Student: What is the target, and where does the binder sit?

Tutor: The target is arginine deiminase from Cutibacterium, possibly just one domain of it. The binder, a nanobody, lies across a set of strands and their adjoining loops. All structures and binding outcomes here are computer predictions, not measurements.

Student: Here is the target sequence: MSGLDAFGLTHGPHGFQLPTQTVAVHVVDNPNNVTLVIDPSQGEQTYQFLTHRLASMGMTIAANGNNSLVFHGRGWTGAYTASADAAALTLRTGPVG

And the starting nanobody: EVQLVESGGGLVQPGGSLTLSCAASGFTFPISLMAWYRQAPGKKRELVAYIWDDGDPHYMKSVKGRFTISRDNAKNSVYLQMNSLRAEDTAVYYCAAIDSRRDASYWGQGTLVTVSS

Structure prediction before any mutation:
Amino acid sequence: MSGLDAFGLTHGPHGFQLPTQTVAVHVVDNPNNVTLVIDPSQGEQTYQFLTHRLASMGMTIAANGNNSLVFHGRGWTGAYTASADAAALTLRTGPVG
Amino acid sequence: EVQLVESGGGLVQPGGSLTLSCAASGFTFPISLMAWYRQAPGKKRELVAYIWDDGDPHYMKSVKGRFTISRDNAKNSVYLQMNSLRAEDTAVYYCAAIDSRRDASYWGQGTLVTVSS
């Protein structure tokens, strides 16, 4: 398993993990918005990984289906969507007040 | 406290249209993500569409091009415009809201959509 820092990201929920062999094609690294676009060939395995591991990362799955997940935890909201043409993970948080 | 109230469900013929609404109350700031999902008889609840607080919409493949999600942040309300309805769209549709600051998710009671001739 690899933390977000393995993809060069400096923001995002602490302790968030992806499969060790994950290939990020594109990343967005903003304080309140972290996105990883993942090689579509890994879309299904990433979906299965997240469905099994999100709880151990402090996340609660709010909805899943069709290789897609919506979840939250640690002050972040997450969405993962995978299809034959695209796979992407987005993690967002609001401003700290 | 926090309440989600869905409306707009009903009986419609194949090829028809419906608009679902979901009003959220009891929040003190824009909800980070609002979603629609559905549960057909004998099936697991599945995600249909979701929309981020900045209006960035996302759709599952089965509904992309037929359904449109939108939101009104001033009212913390989300809408689902459903066009070109099919028998497989028959389900109870649920509104969900994720409040990342409270680390909580909330669900509505559901509204039934039946697509039948």

How do they meet?

Tutor: In the nanobody's CDR2, W52 rests on target T77, G78, A79, T90 and R92, while D54 and D56 form salt bridges to R92. CDR1 touches target V70 and T77, CDR3 gathers around H72, and the framework reaches A63 and N66. Each trial mutates the best design so far, the template.

Student: What do H58N, S100R and S105D do?

Tutor: They are expected to help, and become the template. In CDR3, S100 touches target W76, whereas the longer R100 reaches G75, T93 and G94 and hydrogen-bonds to the backbone of G94 and P95. D105 keeps serine's hydrogen bond to target H72 and adds packing against H72 and A62. Position 58 has no steady contact either way, so the gain probably comes from CDR3.

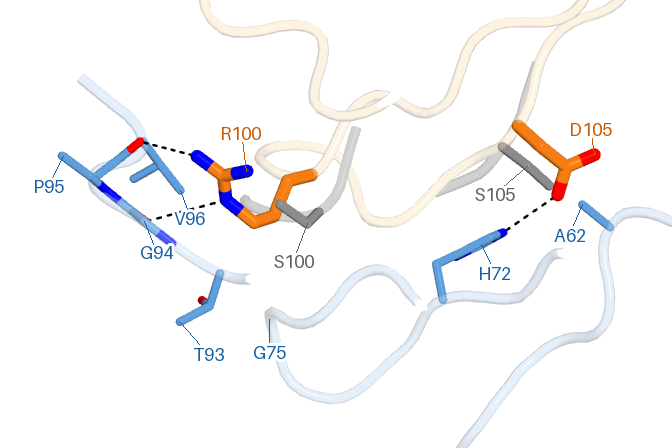
S100R and S105D near target H72, G94 and P95, with old side chains gray, new ones orange and target residues blue. Only one of the repeated predictions is pictured each time, with dashes for its possible hydrogen bonds; the discussion ignores those that don't recur across predictions.

Student: What about A104T?

Tutor: It scores below the template. Either residue only grazes target H72, but binder R100 loses its hydrogen bonds to G94 and P95. The branched threonine may shift CDR3.

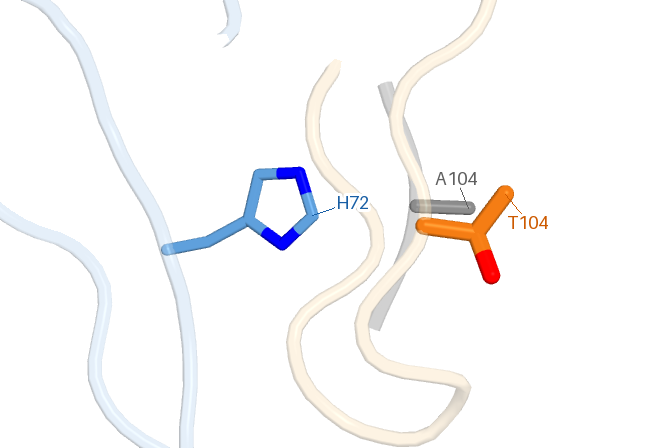
A104T beside target H72.

Student: And P30F, W52Q and R101F?

Tutor: They are predicted to be very damaging, leaving no reliable pose. Glutamine gives up the broad ring covering target T77, G78, T90 and R92, a plausible cause. However, R101, which touches target V96, changes too, as does P30, which has no steady contact.

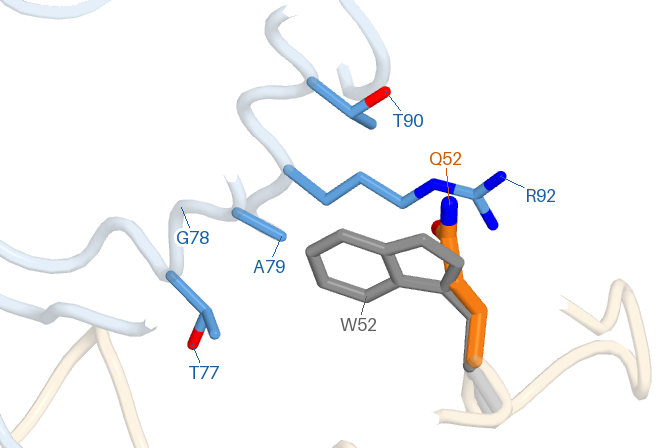
W52Q overlaid on the template's pose, near target T77 and R92.

Student: How do Y50N, W52D and R100T fare?

Tutor: They score far below the template, with no dependable placement. Y50 normally lies against target A79 and T81, so shrinking it along with W52 and R100 probably strips packing from both strands and loops.

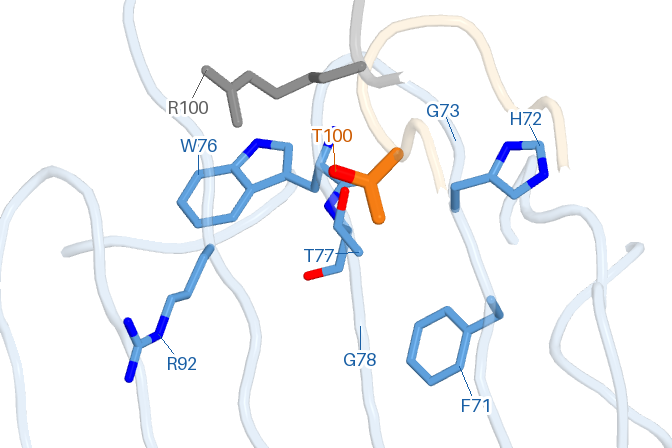
R100T overlaid on the template's pose, near target W76 and T77.

Student: What about D56R alone?

Tutor: By the model, it is far less likely to bind. An acid paired with target R92 becomes another positive charge. Repulsion is a reasonable inference, though the new geometry is uncertain.

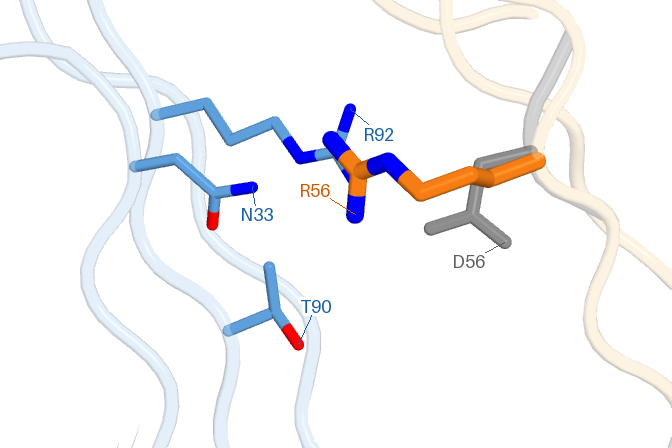
D56R on the template's pose, near target T90 and R92.

Student: What happens with Y50F and A104G?

Tutor: The pair is expected to hurt badly, and no clear pose emerges. Position 50, against target A79 and T81, loses its hydroxyl, while glycine may loosen CDR3 near H72. Either could be responsible.

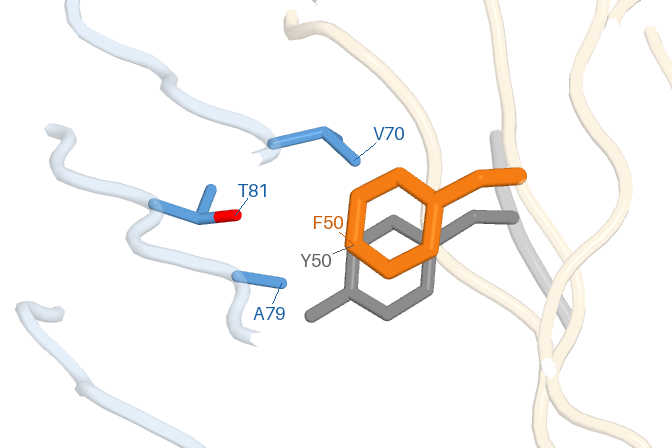
Y50F with target V70, A79 and T81.

Student: And D56G with R100S?

Tutor: This variant scores below the template. Glycine loses the salt bridge to target R92, and serine returns to W76, giving up the bonds to G94 and P95. Binder S32 also loses its hydrogen bond to T77. Each loss may contribute.

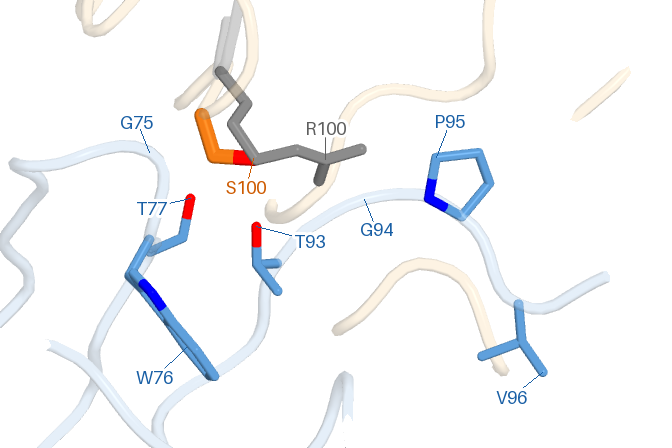
R100S with target W76, G94 and P95.

Student: What does I98D do?

Tutor: It is predicted to be very damaging. In CDR3, I98 nestles against target V70, H72 and T77. Aspartate yields no convincing pose, probably because burying a charge there is costly.

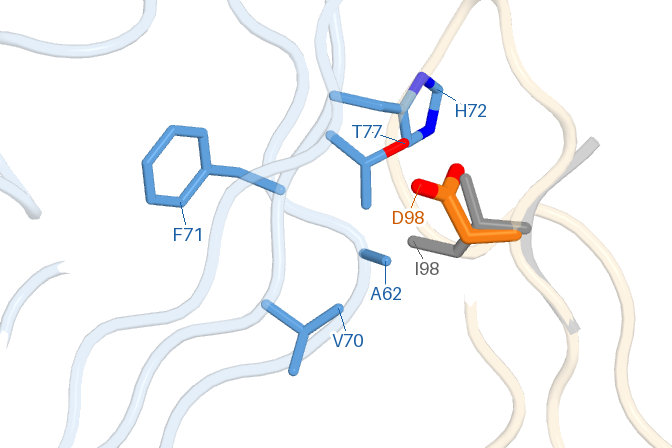
I98D on the template's pose, near target V70, H72 and T77.

Student: And D56P with I98E?

Tutor: They score far below the template, without a settled pose. Proline removes an acid from target R92 and constrains CDR2, while glutamate again brings charge toward V70. Both are plausible liabilities.

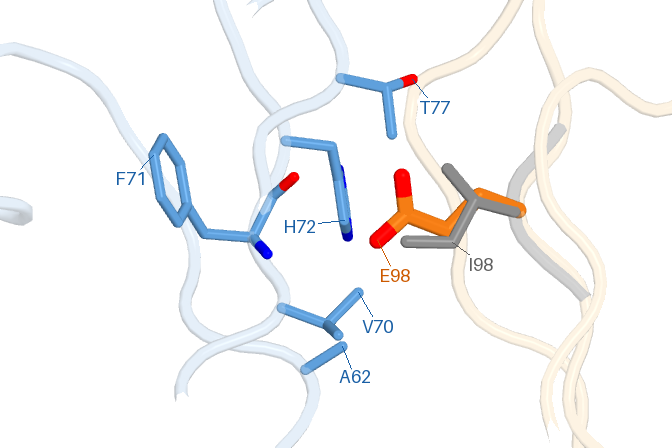
I98E on the template's pose, near target V70 and H72.

Student: How about F29V, Y50V and W52Y?

Tutor: The model makes this variant much less likely to bind and cannot place it reliably. F29 only brushes target V96, so suspicion falls on the smaller CDR2 side chains, which may cover T77, A79 and T81 poorly. No mutation is isolated, though.

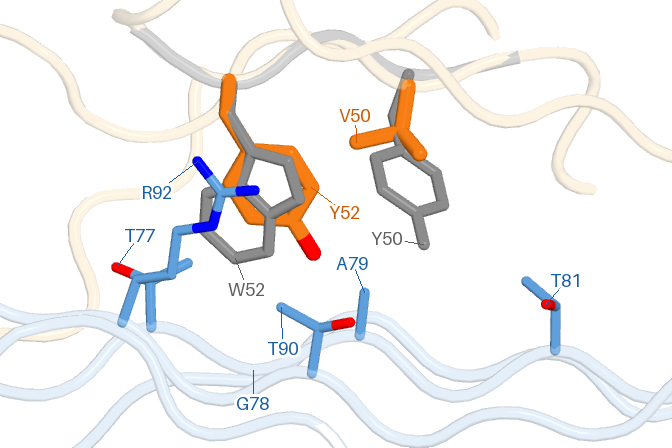
W52Y and Y50V on the template's pose, near target A79, T81 and R92.

Student: What of S32T, D54K and I98V?

Tutor: Together they are expected to hurt greatly, and the pose is uncertain. S32 hydrogen-bonds to target T77 and I98 leans on it, but both changes are conservative. Reversing the charge of D54 beside target R92 seems the likeliest cause.

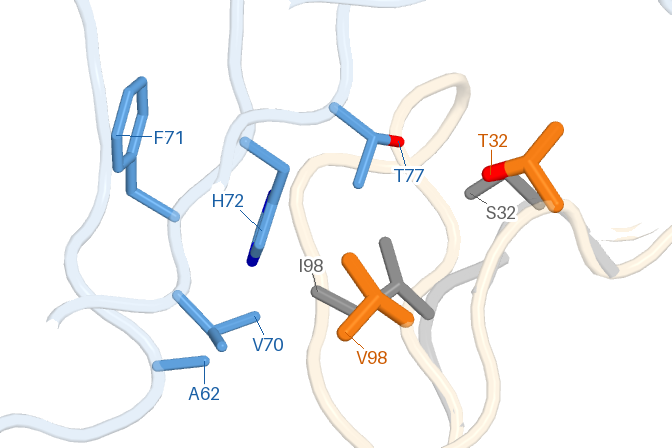
I98V and S32T on the template's pose, near target H72 and T77.

Student: And W52R alone?

Tutor: It scores far below the template, with no trustworthy pose. This isolates position 52: arginine probably cannot replace tryptophan's flat surface over target G78 and T90, and it brings positive charge toward R92.

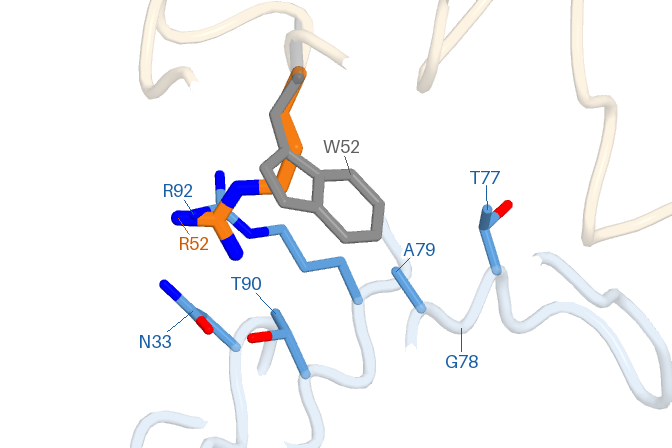
W52R on the template's pose, near target G78, T90 and R92.

Student: What about F29G with I98V?

Tutor: They are predicted to be advantageous, and become the template. G29 drops a faint contact with target V96, while V98 stays nonpolar and keeps H72 and T77 but loses V70. Elsewhere, binder D53 gains contact with V96, and the backbone of L47 takes over from E46 in bonding to target N66. A small repositioning may explain the gain. Valine's presence here also strengthens the case against D54K earlier.

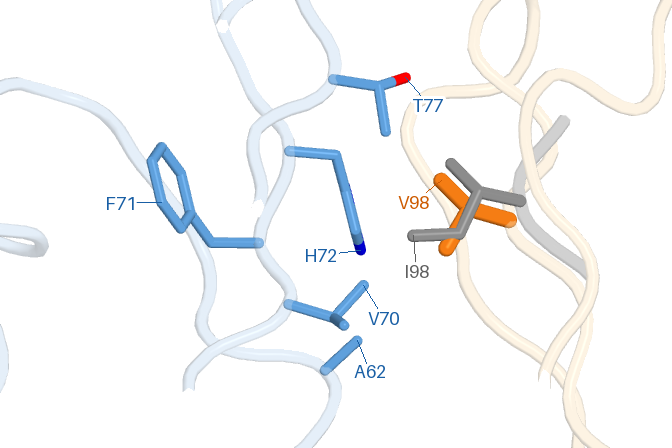
I98V with target V70, H72 and T77.

Student: How do I31L, D53E and V98A fare?

Tutor: They are expected to hurt severely, leaving the placement unresolved. Alanine may be too small to pack against target H72 and T77. Lengthening D53 may also disturb its contact with target V96 and its bond to the G97 backbone. I31 only skims V96.

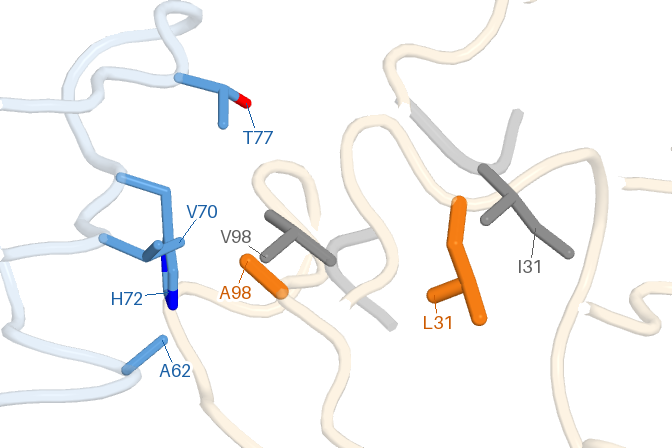
V98A and I31L, with target V70, H72 and T77.

Student: And R100Y with D103Q?

Tutor: By the model, binding is far less likely. Tyrosine still lies against target T93 and G94 but loses arginine's hydrogen bonds to T77 and the G94 backbone. D103 bonds to target H72 and G73; Q103 extends this to the backbone of R74 and G75, while binder D105 loses packing on H72. The new bonds apparently cannot offset the losses.

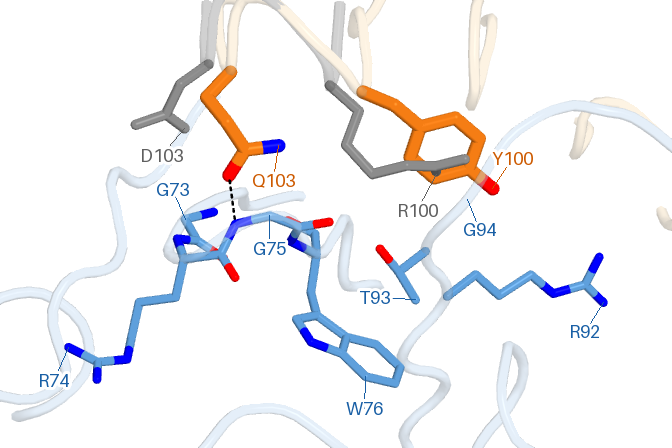
R100Y and D103Q with target G73, G75 and G94.

Student: What does R101E do?

Tutor: It is predicted to be tolerated, scoring about level, and the template stays. Neither residue contacts the target steadily in this setting, which probably explains why reversing this CDR3 charge matters little.

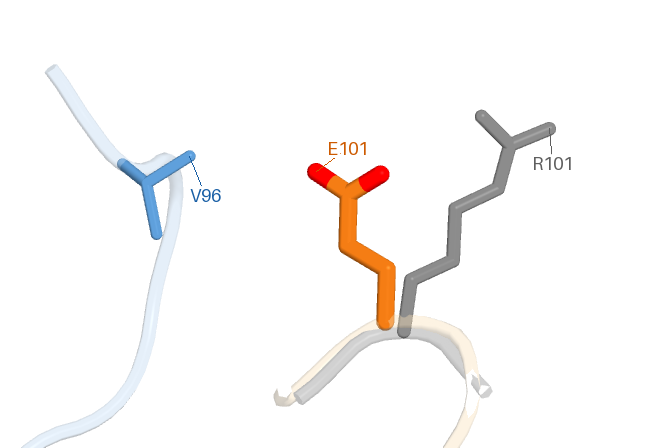
R101E with target V96.

Student: What about I31N and D105Y?

Tutor: They score far below the template. Tyrosine keeps target A62 and reaches V70, but gives up aspartate's packing and hydrogen bond with H72. Framework contacts with target N66 and S68 also go, and N31 loses a slight touch on V96. The bulky ring may displace the binder, though its effect is not isolated.

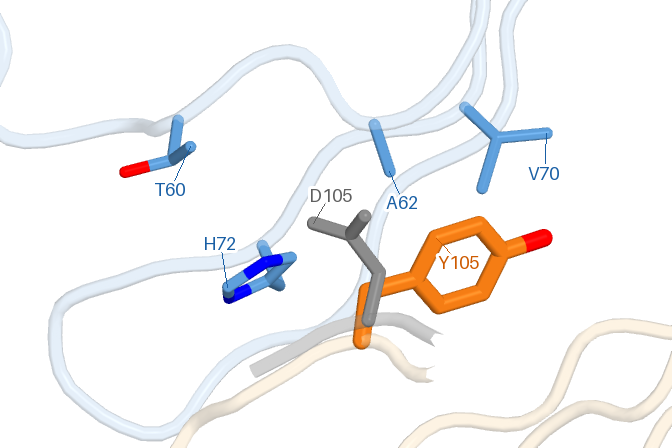
D105Y with target A62, V70 and H72.

Student: And I31P?

Tutor: It scores above the template and is carried forward. I31 grazes target V96, while proline has no steady contact. Binder P30 and D53 let go of V96, and R100 trades packing on W76 for G94. These contacts do not clearly explain the gain; proline may stiffen CDR1.

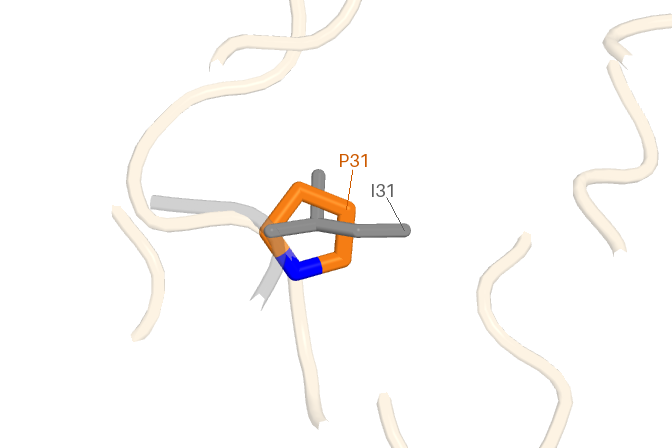
I31P in close-up.

Student: Which design is best overall?

Tutor: The one carrying F29G, I31P, H58N, I98V, S100R and S105D, which scores far above the start.

Its sequence is: EVQLVESGGGLVQPGGSLTLSCAASGFTGPPSLMAWYRQAPGKKRELVAYIWDDGDPNYMKSVKGRFTISRDNAKNSVYLQMNSLRAEDTAVYYCAAVDRRRDADYWGQGTLVTVSS

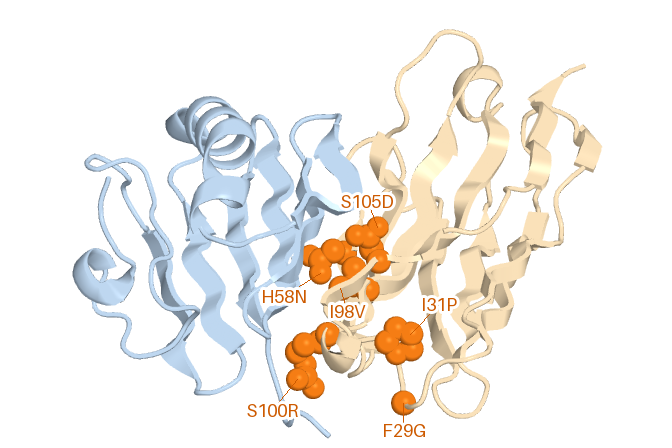
The final complex, with the target pale blue, the binder pale orange and side chains that differ from the start as orange spheres.

Student: What does this target want from a binder?

Tutor: The predictions favor tryptophan at binder position 52, lying across the strands, with acids at 54 and 56 flanking target R92. They also support keeping Y50 over target A79 and S32 bonded to T77, although those change only in combinations.

In CDR3, they favor a branched nonpolar residue at 98, arginine at 100 to reach the backbone of target G94 and P95, and compact hydrogen-bonding residues such as aspartate at 103 and 105 around H72. Peripheral positions 29, 31 and 101 leave some room for change.

They disfavor positive charge in CDR2 near target R92, smaller replacements for the CDR2 aromatics, an acid at 98, threonine at 104, and probably a bulky ring at 105.